# Mutating an antibody Fv against a PqqD family protein

The target is a PqqD family protein from Xanthomonadaceae. The site spans helices, strands and loops, mixing hydrophobic side chains with charged ones.

Target sequence: MTVTTQSVTLASKVVASDDVLMQAVGDEVVLLDLASERYFGLDPVGTRIWELLPEREDLAAIHLALCDEFAAEPSRIEQDLLSLVQTLSEAGLVKVA

Starting Fv: VH: QVQLQQSGPRLVRPSQTLSLTCAISGDSIDSSSASWSWIRQSPSRGLEWLGRTGYRLYWLNDYAVSVKSRITVNPDTSRNQFTLQLNSVTPEDTALYYCARDLYRPIIIGHPFDYWGQGTLVTVSS VL: QSALTQPASVSGSPGQSITISCTGTSSNIGIFNIVSWYQQHPDKAPKVLLYETSKRPSGVSSRFSGSKSGNTASLTISGLQAEDQADYHCSSGGISSPFVFGGGTKLTVL

The two are predicted to dock like this:
């Protein structure tokens, strides 16, 4: 598999990978990737982004929702959203279209 | 290279507030790739994590249960530093206090503390 | 939430290998690869040696290696040198705190 893929953008559509399970542990969320048998964690902001993935058409719609929920600058919200999704994609936890 | 420089008083009287400052160079306090912790060390308790602040779309704080009612960790973006305030101290709060950066990696539980301040020995005594 | 248990002290001679254990539970060591190890010389701040159980940061000697079996993580120091004499701490996460530490191990090089 080549490592040179298109960058994640606000136009990207993102869904959870088929074999990833989410379970709350205290104030954090643990993701279990059944394919790799590895555990991952999300902080509260990452958890919110994960919850929005099935609810919104693309990252632009998620960005809008986050701007309504958080007071941070819209450009910083975009930067943090795209960075997290890139990390999730590199870990195989999401699929990007 | 990241460096953490601590400052603050080394003697605090019982019932008062312990206040320490940690100045950051080589990184930004609002970096999404890090959070910023206070950890203390004493012979009887060893290393003990106290609390942290970190920026993830807004400022998040987490505090150890043992001190949660008395602790505040505040970021200061204009000076690129963060502070510890521990209220109502007793002699049991006497310890060597460190600030530290945890290397935040999204999706990884339990991050290493990869940079530490020089330490401040704080004595709580009359 | 669970305390991490380390031996209070270990010793070895120059050139030997030694191992320091760190025992926790399935929820903080057994199923996660999140243990970190720190070296602390007297009057100095701790310095990270290993993270994610076995990964070394740049600049850390390959004499330091890490592993785990069940609920026990291990730090192994090969080719022991006088300057390895220090305190060693393990850390992981806990339910009531995102960070917990072991009690520390004093390594004496004879």
């Amino acid at each position: 598999m080549t490592v040179t893929t298109q960058s994640v953008t606000l136009a990207s559509k993102v869904v959870a990978s088929d074999d990833v399970l989410m379970q709350a542990v205290g104030d954090e969320v643990v993701l279990l990737d059944l394919a790799s048998e590895r555990y991952f964690g999300l902080d509260p902001v990452g958890t919110r982004i994960w919850e929005l993935l099935p609810e919104r058409e693309d990252l632009a719609a998620i960005h809008l929702a986050l701007c309504d929920e958080f007071a941070a600058e819209p450009s910083r919200i975009e930067q943090d959203l795209l960075s997290l999704v890139q990390t999730l994609s590199e870990a195989g936890l999401v699929k990007v279209a | 290279q990241v460096q953490l420089q601590q400052s603050g008083p080394r003697l605090v009287r019982p019932s008062q507030t312990l206040s320490l400052t940690c100045a950051i160079s080589g990184d930004s306090i609002d970096s999404s790739s890090a959070s910023w912790s206070w950890i203390r060390q004493s012979p009887s308790r060893g290393l003990e994590w106290l609390g942290r602040t970190g920026y993830r779309l807004y400022w998040l704080n987490d505090y150890a249960v043992s001190v949660k009612s008395r602790i505040t960790v505040n970021p200061d973006t204009s000076r690129n530093q963060f502070t510890l305030q521990l209220n109502s101290v007793t002699p049991e709060d006497t310890a060597l206090y460190y600030c530290a950066r945890d290397l935040y990696r999204p999706i990884i539980i339990g991050h290493p503390f990869d940079y530490w301040g020089q330490g401040t020995l704080v004595t709580v005594s009359s | 939430q669970s305390a991490l248990t380390q031996p209070a002290s270990v010793s070895g001679s120059p050139g030997q290998s030694i191992t320091i254990s760190c025992t926790g539970t399935s929820s903080n060591i057994g199923i996660f690869n999140i243990v970190s190890w720190y070296q602390q010389h007297p009057d100095k701040a701790p310095k990270v040696l290993l993270y994610e159980t076995s990964k070394r940061p740049s600049g850390v000697s390959s004499r330091f290696s890490g592993s785990k079996s069940g609920n026990t993580a291990s730090l192994t120091i090969s080719g022991l040198q006088a300057e390895d004499q220090a305190d060693y701490h393990c850390s992981s996460g806990g339910i009531s705190s995102p960070f917990v530490f072991g009690g520390g191990t004093k390594l004496t090089v004879l």

All structures and outcomes here are computed predictions, not measurements. Numbering runs sequentially along each chain. Antibody residues are labelled heavy-chain or light-chain, and unlabelled residues are the target's. Each round mutates the incumbent, the best design so far.

## Round 1: heavy-chain Y58R and I109P

This variant has higher predicted affinity than the start and becomes the incumbent. Heavy-chain Arg58 keeps tyrosine's contact with Phe70 but loses Val45. Heavy-chain Pro109 only grazes Gly41, where isoleucine covered Phe40 and Gly41. Heavy-chain Leu60 picks up Asp43, but the contacts don't clearly explain the gain.

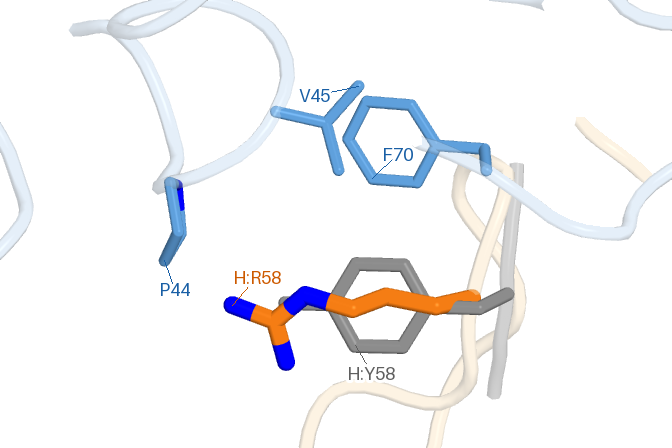
Heavy-chain Y58R near Val45 and Phe70, with the old side chain gray, the new orange and target residues blue. The close-ups each come from a single predicted structure, whose polar contacts are dashed; some don't hold up in repeat predictions, and the text doesn't count them.

## Round 2: heavy-chain S32I, L60T and I107T

These are flagged for a large predicted affinity loss and dropped. No reliable pose emerges. In the incumbent, heavy-chain Ser32 is marginal, heavy-chain Leu60 lies along Asp43 to Val45, and heavy-chain Ile107 meets Phe40, Leu42 and Thr87. Threonine may be too small and polar for that last patch.

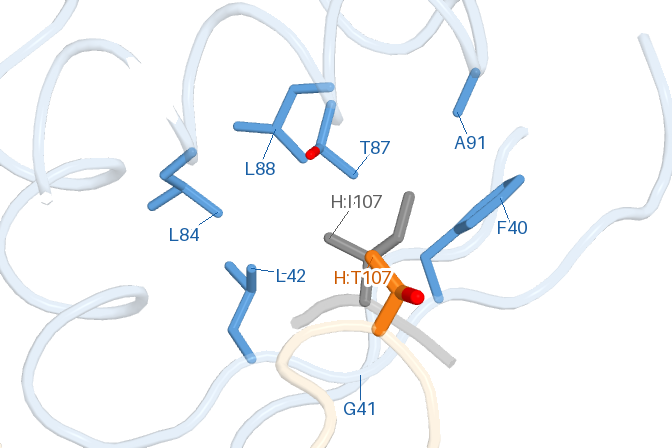
Heavy-chain I107T with Phe40, Leu42 and Thr87.

## Round 3: heavy-chain Y55R and R58I, light-chain I95L

Relative to the incumbent, these weaken the modelled interaction and are discarded. Heavy-chain Tyr55 rests against Arg76, so arginine there puts two positive charges together, a plausible penalty. Heavy-chain Ile58 retains Phe70, while light-chain residue 95 shifts its glancing contact from Glu28 to Val25 and Val30.

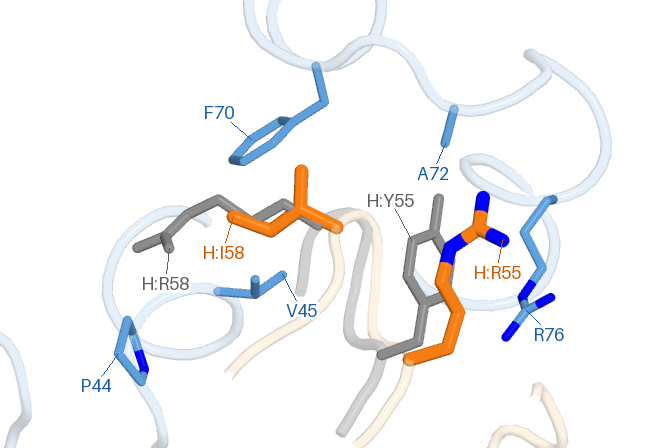
Heavy-chain Y55R and R58I with Phe70 and Arg76.

## Round 4: heavy-chain R56K, light-chain F32M

Per the model, this pair probably lowers affinity sharply, so the incumbent stays. Heavy-chain Lys56 touches Val45 as arginine does, but light-chain Met32 loses phenylalanine's packing against Tyr39. That aromatic pairing may matter, though it isn't tested alone.

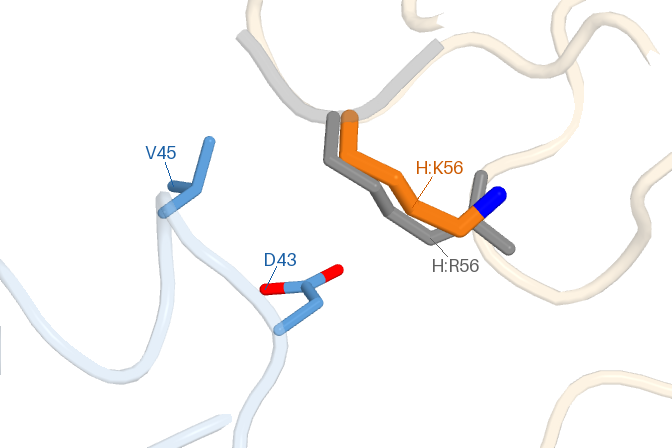
Heavy-chain R56K beside Asp43 and Val45.

## Round 5: heavy-chain Y104N, light-chain S96F

Predicted affinity is far lower than the incumbent's, and neither mutation is kept. Heavy-chain Tyr104 hydrogen-bonds to Asp43, which the shorter asparagine hardly reaches. Light-chain Phe96 finds Val25 where serine has no stable partner, apparently without compensating.

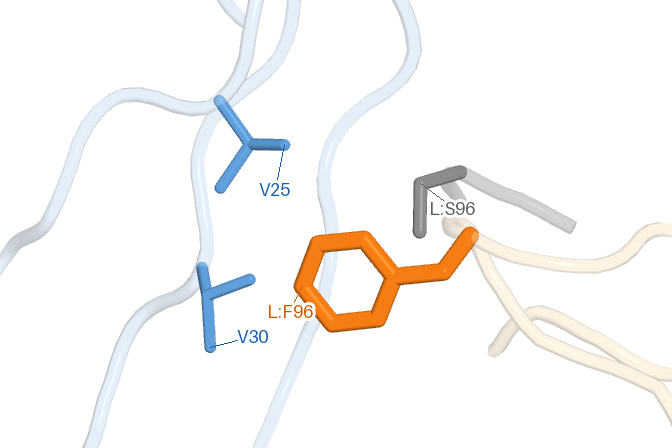
Light-chain S96F with Val25 and Val30.

## Round 6: heavy-chain Y55T, light-chain S96D

The prediction flags a large affinity loss, with no dependable pose, and both are dropped. Threonine removes the heavy-chain ring lying against Arg76, possibly costing a cation–aromatic interaction. The light-chain mutation adds charge at a position previously without lasting contact.

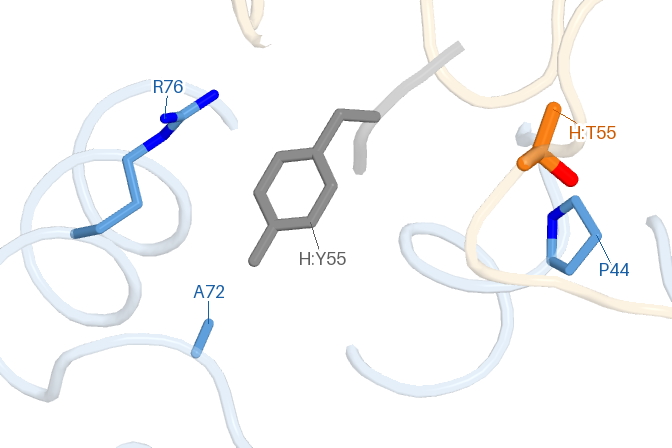
Heavy-chain Y55T, laid onto the earlier design's pose, with Ala72 and Arg76.

## Round 7: heavy-chain L57V and D102N

Compared with the incumbent, which stays, modelled binding is much weaker. The complex can't be placed confidently. Heavy-chain Leu57 normally reaches Val45, Phe70, Ile77 and Asp80, and valine may be too short to fill that pocket. Heavy-chain Asp102 has no consistent target contact but could support its loop.

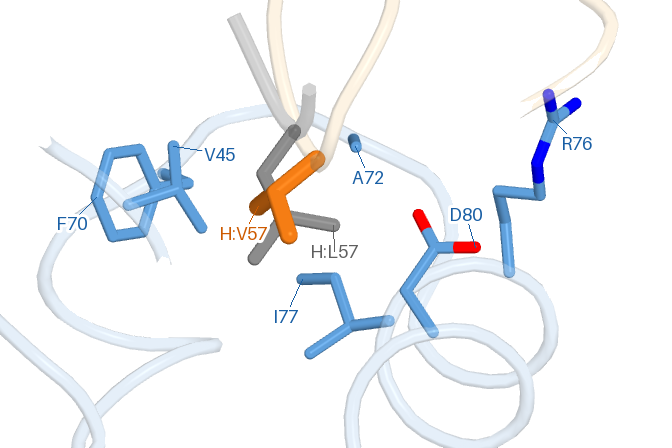
Heavy-chain L57V with Val45, Phe70 and Ile77.

## Round 8: heavy-chain L60I and I107Y, light-chain I95L

The model suggests these reduce affinity, so none carries forward. Heavy-chain Tyr107 keeps the backbone hydrogen bond to Gly41 and trades Leu42 for Leu88, Ala91 and Leu93. Heavy-chain Ile60 preserves leucine's contacts, light-chain Leu95 brushes Val30, and heavy-chain Arg56 loses Val45. Broader contact need not mean better fit.

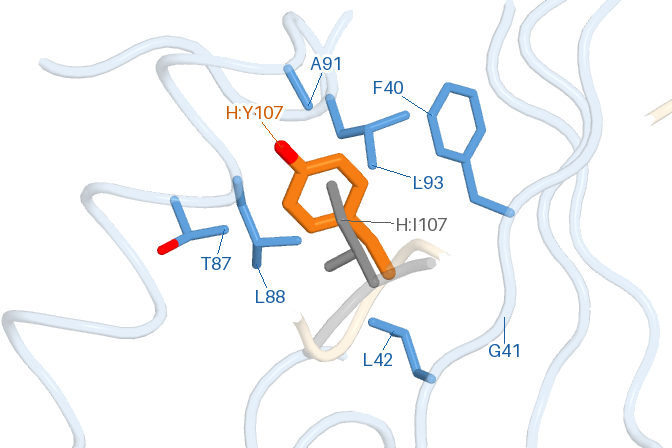
Heavy-chain I107Y with Phe40, Leu88, Ala91 and Leu93.

## Round 9: heavy-chain R58K and L60F

This variant has lower computed affinity and is set aside. Heavy-chain Lys58 loses Phe70, perhaps because lysine lacks arginine's flat packing face. Heavy-chain Phe60 gives up Asp43, Pro44 and Val45, while heavy-chain Pro106 gains a backbone hydrogen bond with Asp43.

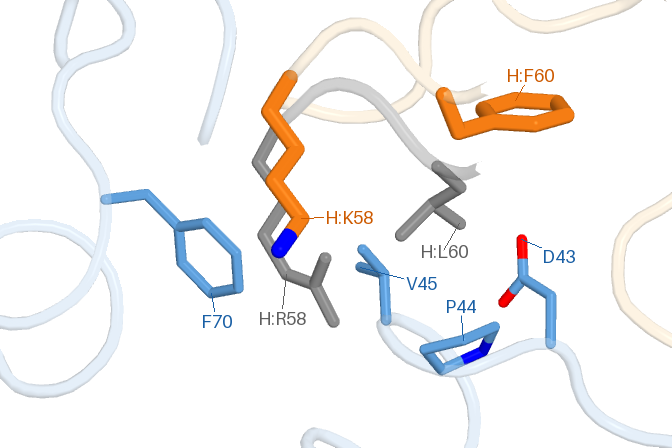
Heavy-chain L60F and R58K with Asp43, Pro44, Val45 and Phe70.

## Round 10: heavy-chain D30N, L60I and Y104K

The flag here is a predicted affinity loss, leaving the incumbent in place. All three positions shed contacts, which plausibly adds up: heavy-chain Asn30 loses the backbone hydrogen bond to Arg76, heavy-chain Ile60 retains only Pro44, and heavy-chain Lys104 lets go of Asp43 despite its complementary charge.

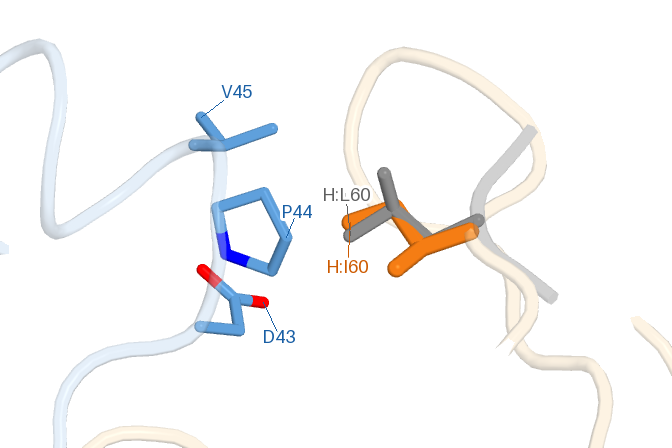
Heavy-chain L60I beside Asp43, Pro44 and Val45.

## Round 11: heavy-chain L57M, P106N and I107S

Against the incumbent, these weaken the predicted interaction and are dropped. Heavy-chain Met57 adds Leu66, Leu81 and a backbone hydrogen bond to Asp80, which heavy-chain Ser32 now bonds too. Heavy-chain Asn106 bonds to the Asp43 backbone but leaves Thr87, and heavy-chain Ser107 loses Leu42 and Thr87. The new hydrogen bonds may not repay the lost packing.

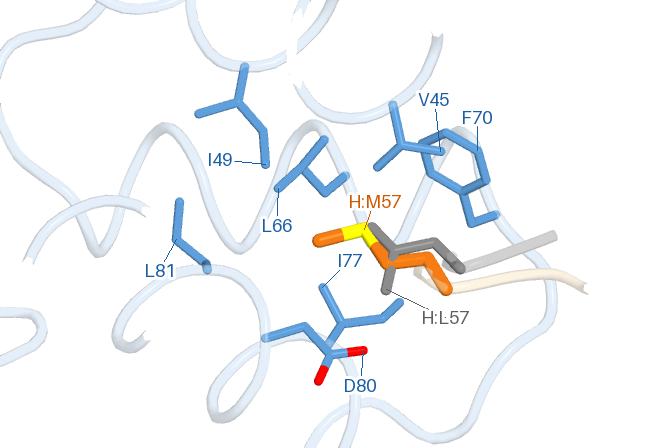
Heavy-chain L57M with Leu66, Phe70, Asp80 and Leu81.

## Round 12: heavy-chain F113L, light-chain I31R and T53V

Per the model, this set probably boosts affinity, and it becomes the incumbent. Light-chain Arg31 lies against Tyr39, as isoleucine did, possibly adding a cation–aromatic attraction. The other two positions have no stable target contact before or after, but indirect effects are possible, so credit stays with the set.

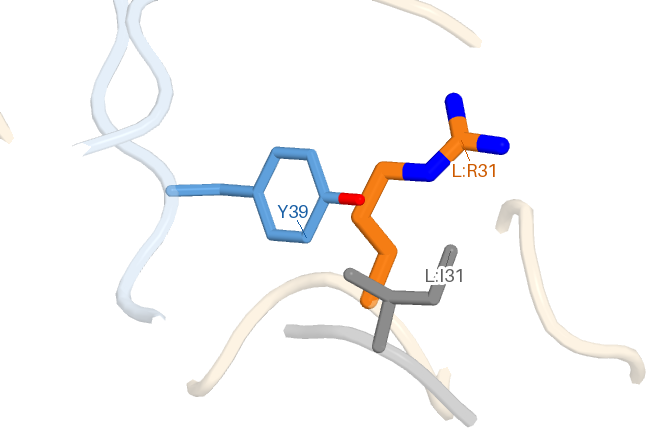
Light-chain I31R next to Tyr39.

## Round 13: heavy-chain L60H and I107S, light-chain F32M

Predicted affinity falls far below the incumbent's, with no trustworthy pose, and nothing is kept. The mutations replace hydrophobic side chains facing Asp43 to Val45 (heavy-chain Leu60), Phe40, Thr87 and Leu88 (heavy-chain Ile107), and Val30 and Tyr39 (light-chain Phe32). Disturbing three patches together may be too much.

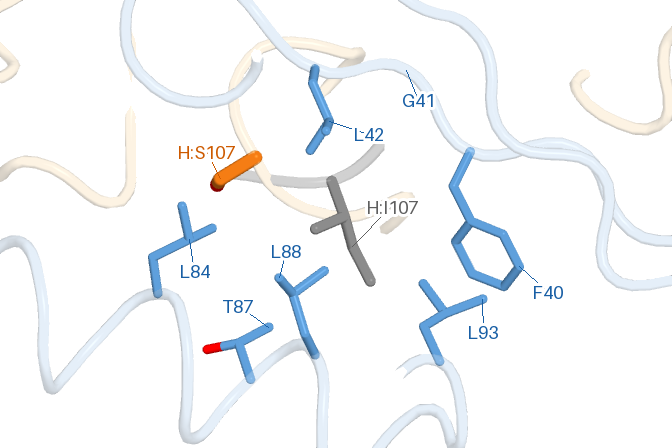
Heavy-chain I107S with Phe40, Thr87 and Leu88.

## Round 14: heavy-chain R56L and P106R

This pair is flagged for a predicted affinity loss and discarded. Heavy-chain Leu56 keeps Val45 and adds Asp80, while heavy-chain Arg106 skims Gly41 and Leu42 instead of Leu84 and Thr87. The pose shifts: heavy-chain Asp30 gains a salt bridge to Arg76, and heavy-chain Leu57 gains Leu66 and a backbone bond to Asp80. However, heavy-chain Leu60 loses Pro44 and heavy-chain Tyr104 its Asp43 bond. Removing a positive charge near two target aspartates may contribute.

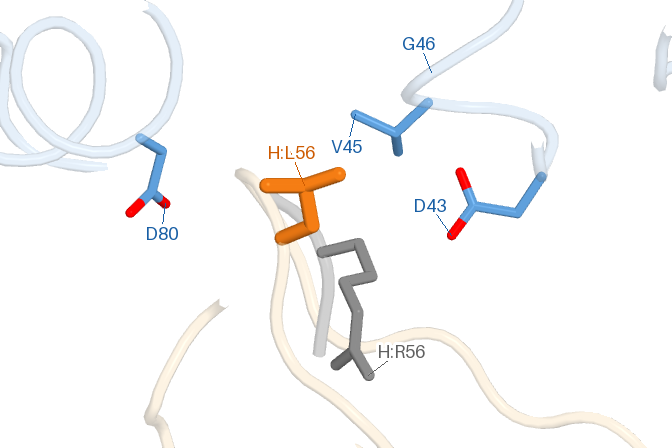
Heavy-chain R56L with Asp43, Val45 and Asp80.

## Round 15: heavy-chain L60F and P112V

Relative to the incumbent, these strengthen the modelled interaction, and both are kept. Heavy-chain Phe60 again gives up Asp43 to Val45, and heavy-chain residue 112 has no persistent contact either way. Heavy-chain Arg56, though, gains salt bridges to Asp43 and Asp80, a plausible indirect benefit. Since L60F also appears in round 9's loss, its companions seem to matter.

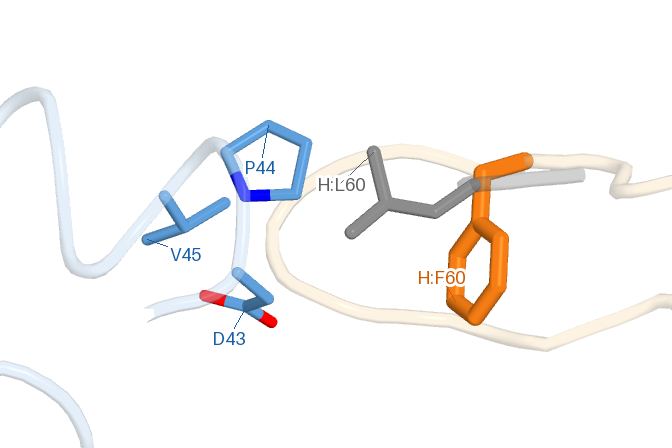
Heavy-chain L60F with Asp43, Pro44 and Val45.

## Round 16: heavy-chain L57N, Y104V and P106L

The model indicates a steep affinity drop and no reliable pose, so the incumbent stands. Asparagine is probably too polar for heavy-chain Leu57's pocket around Val45, Phe70 and Ile77. The other mutations replace heavy-chain Tyr104 against Asp43 and heavy-chain Pro106 against Thr87, and may also contribute.

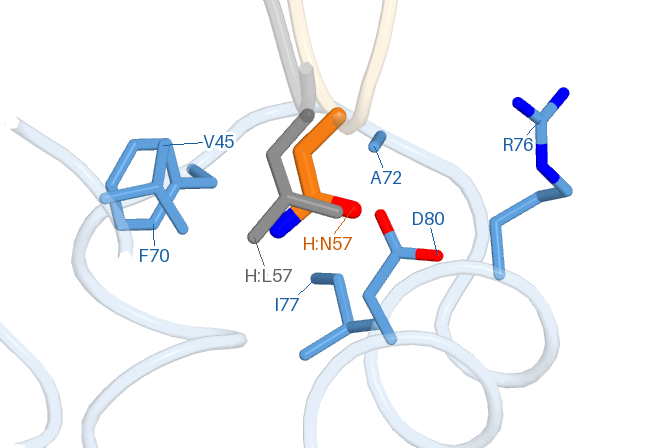
Heavy-chain L57N with Val45, Phe70 and Ile77.

## The overall best design

The round 15 design is best, with predicted binding far better than the start's. It carries heavy-chain Y58R, L60F, I109P, P112V and F113L, plus light-chain I31R and T53V.

Final Fv: VH: QVQLQQSGPRLVRPSQTLSLTCAISGDSIDSSSASWSWIRQSPSRGLEWLGRTGYRLRWFNDYAVSVKSRITVNPDTSRNQFTLQLNSVTPEDTALYYCARDLYRPIIPGHVLDYWGQGTLVTVSS VL: QSALTQPASVSGSPGQSITISCTGTSSNIGRFNIVSWYQQHPDKAPKVLLYEVSKRPSGVSSRFSGSKSGNTASLTISGLQAEDQADYHCSSGGISSPFVFGGGTKLTVL

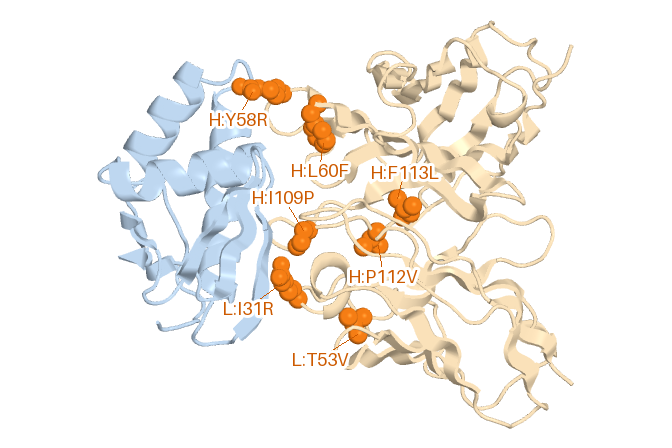
The final complex, with the target pale blue, the binder pale orange and side chains differing from the start as orange spheres.

## What this target wants

Every round combines mutations, so these preferences are inferences. The predictions favor two aliphatic anchors: heavy-chain Leu57 among Val45, Phe70 and Ile77, and heavy-chain Ile107 against Phe40, Thr87 and Leu88, with its backbone bonded to Gly41.

Around them, they favor heavy-chain Arg56 bridging Asp43 and Asp80, heavy-chain Asp30 by Arg76, and compact heavy-chain Pro106 on Thr87. Flat side chains suit the other main contacts: heavy-chain Tyr55 on Arg76, heavy-chain Arg58 on Phe70, heavy-chain Tyr104 on Asp43, and light-chain Arg31 and Phe32 on the target's Tyr39.

They disfavor smaller or polar anchors, a positive charge facing Arg76, and removing those aromatic rings. Variants with longer anchors also fare worse despite reaching more of the target, whereas every predicted gain leaves both anchors intact and changes other positions.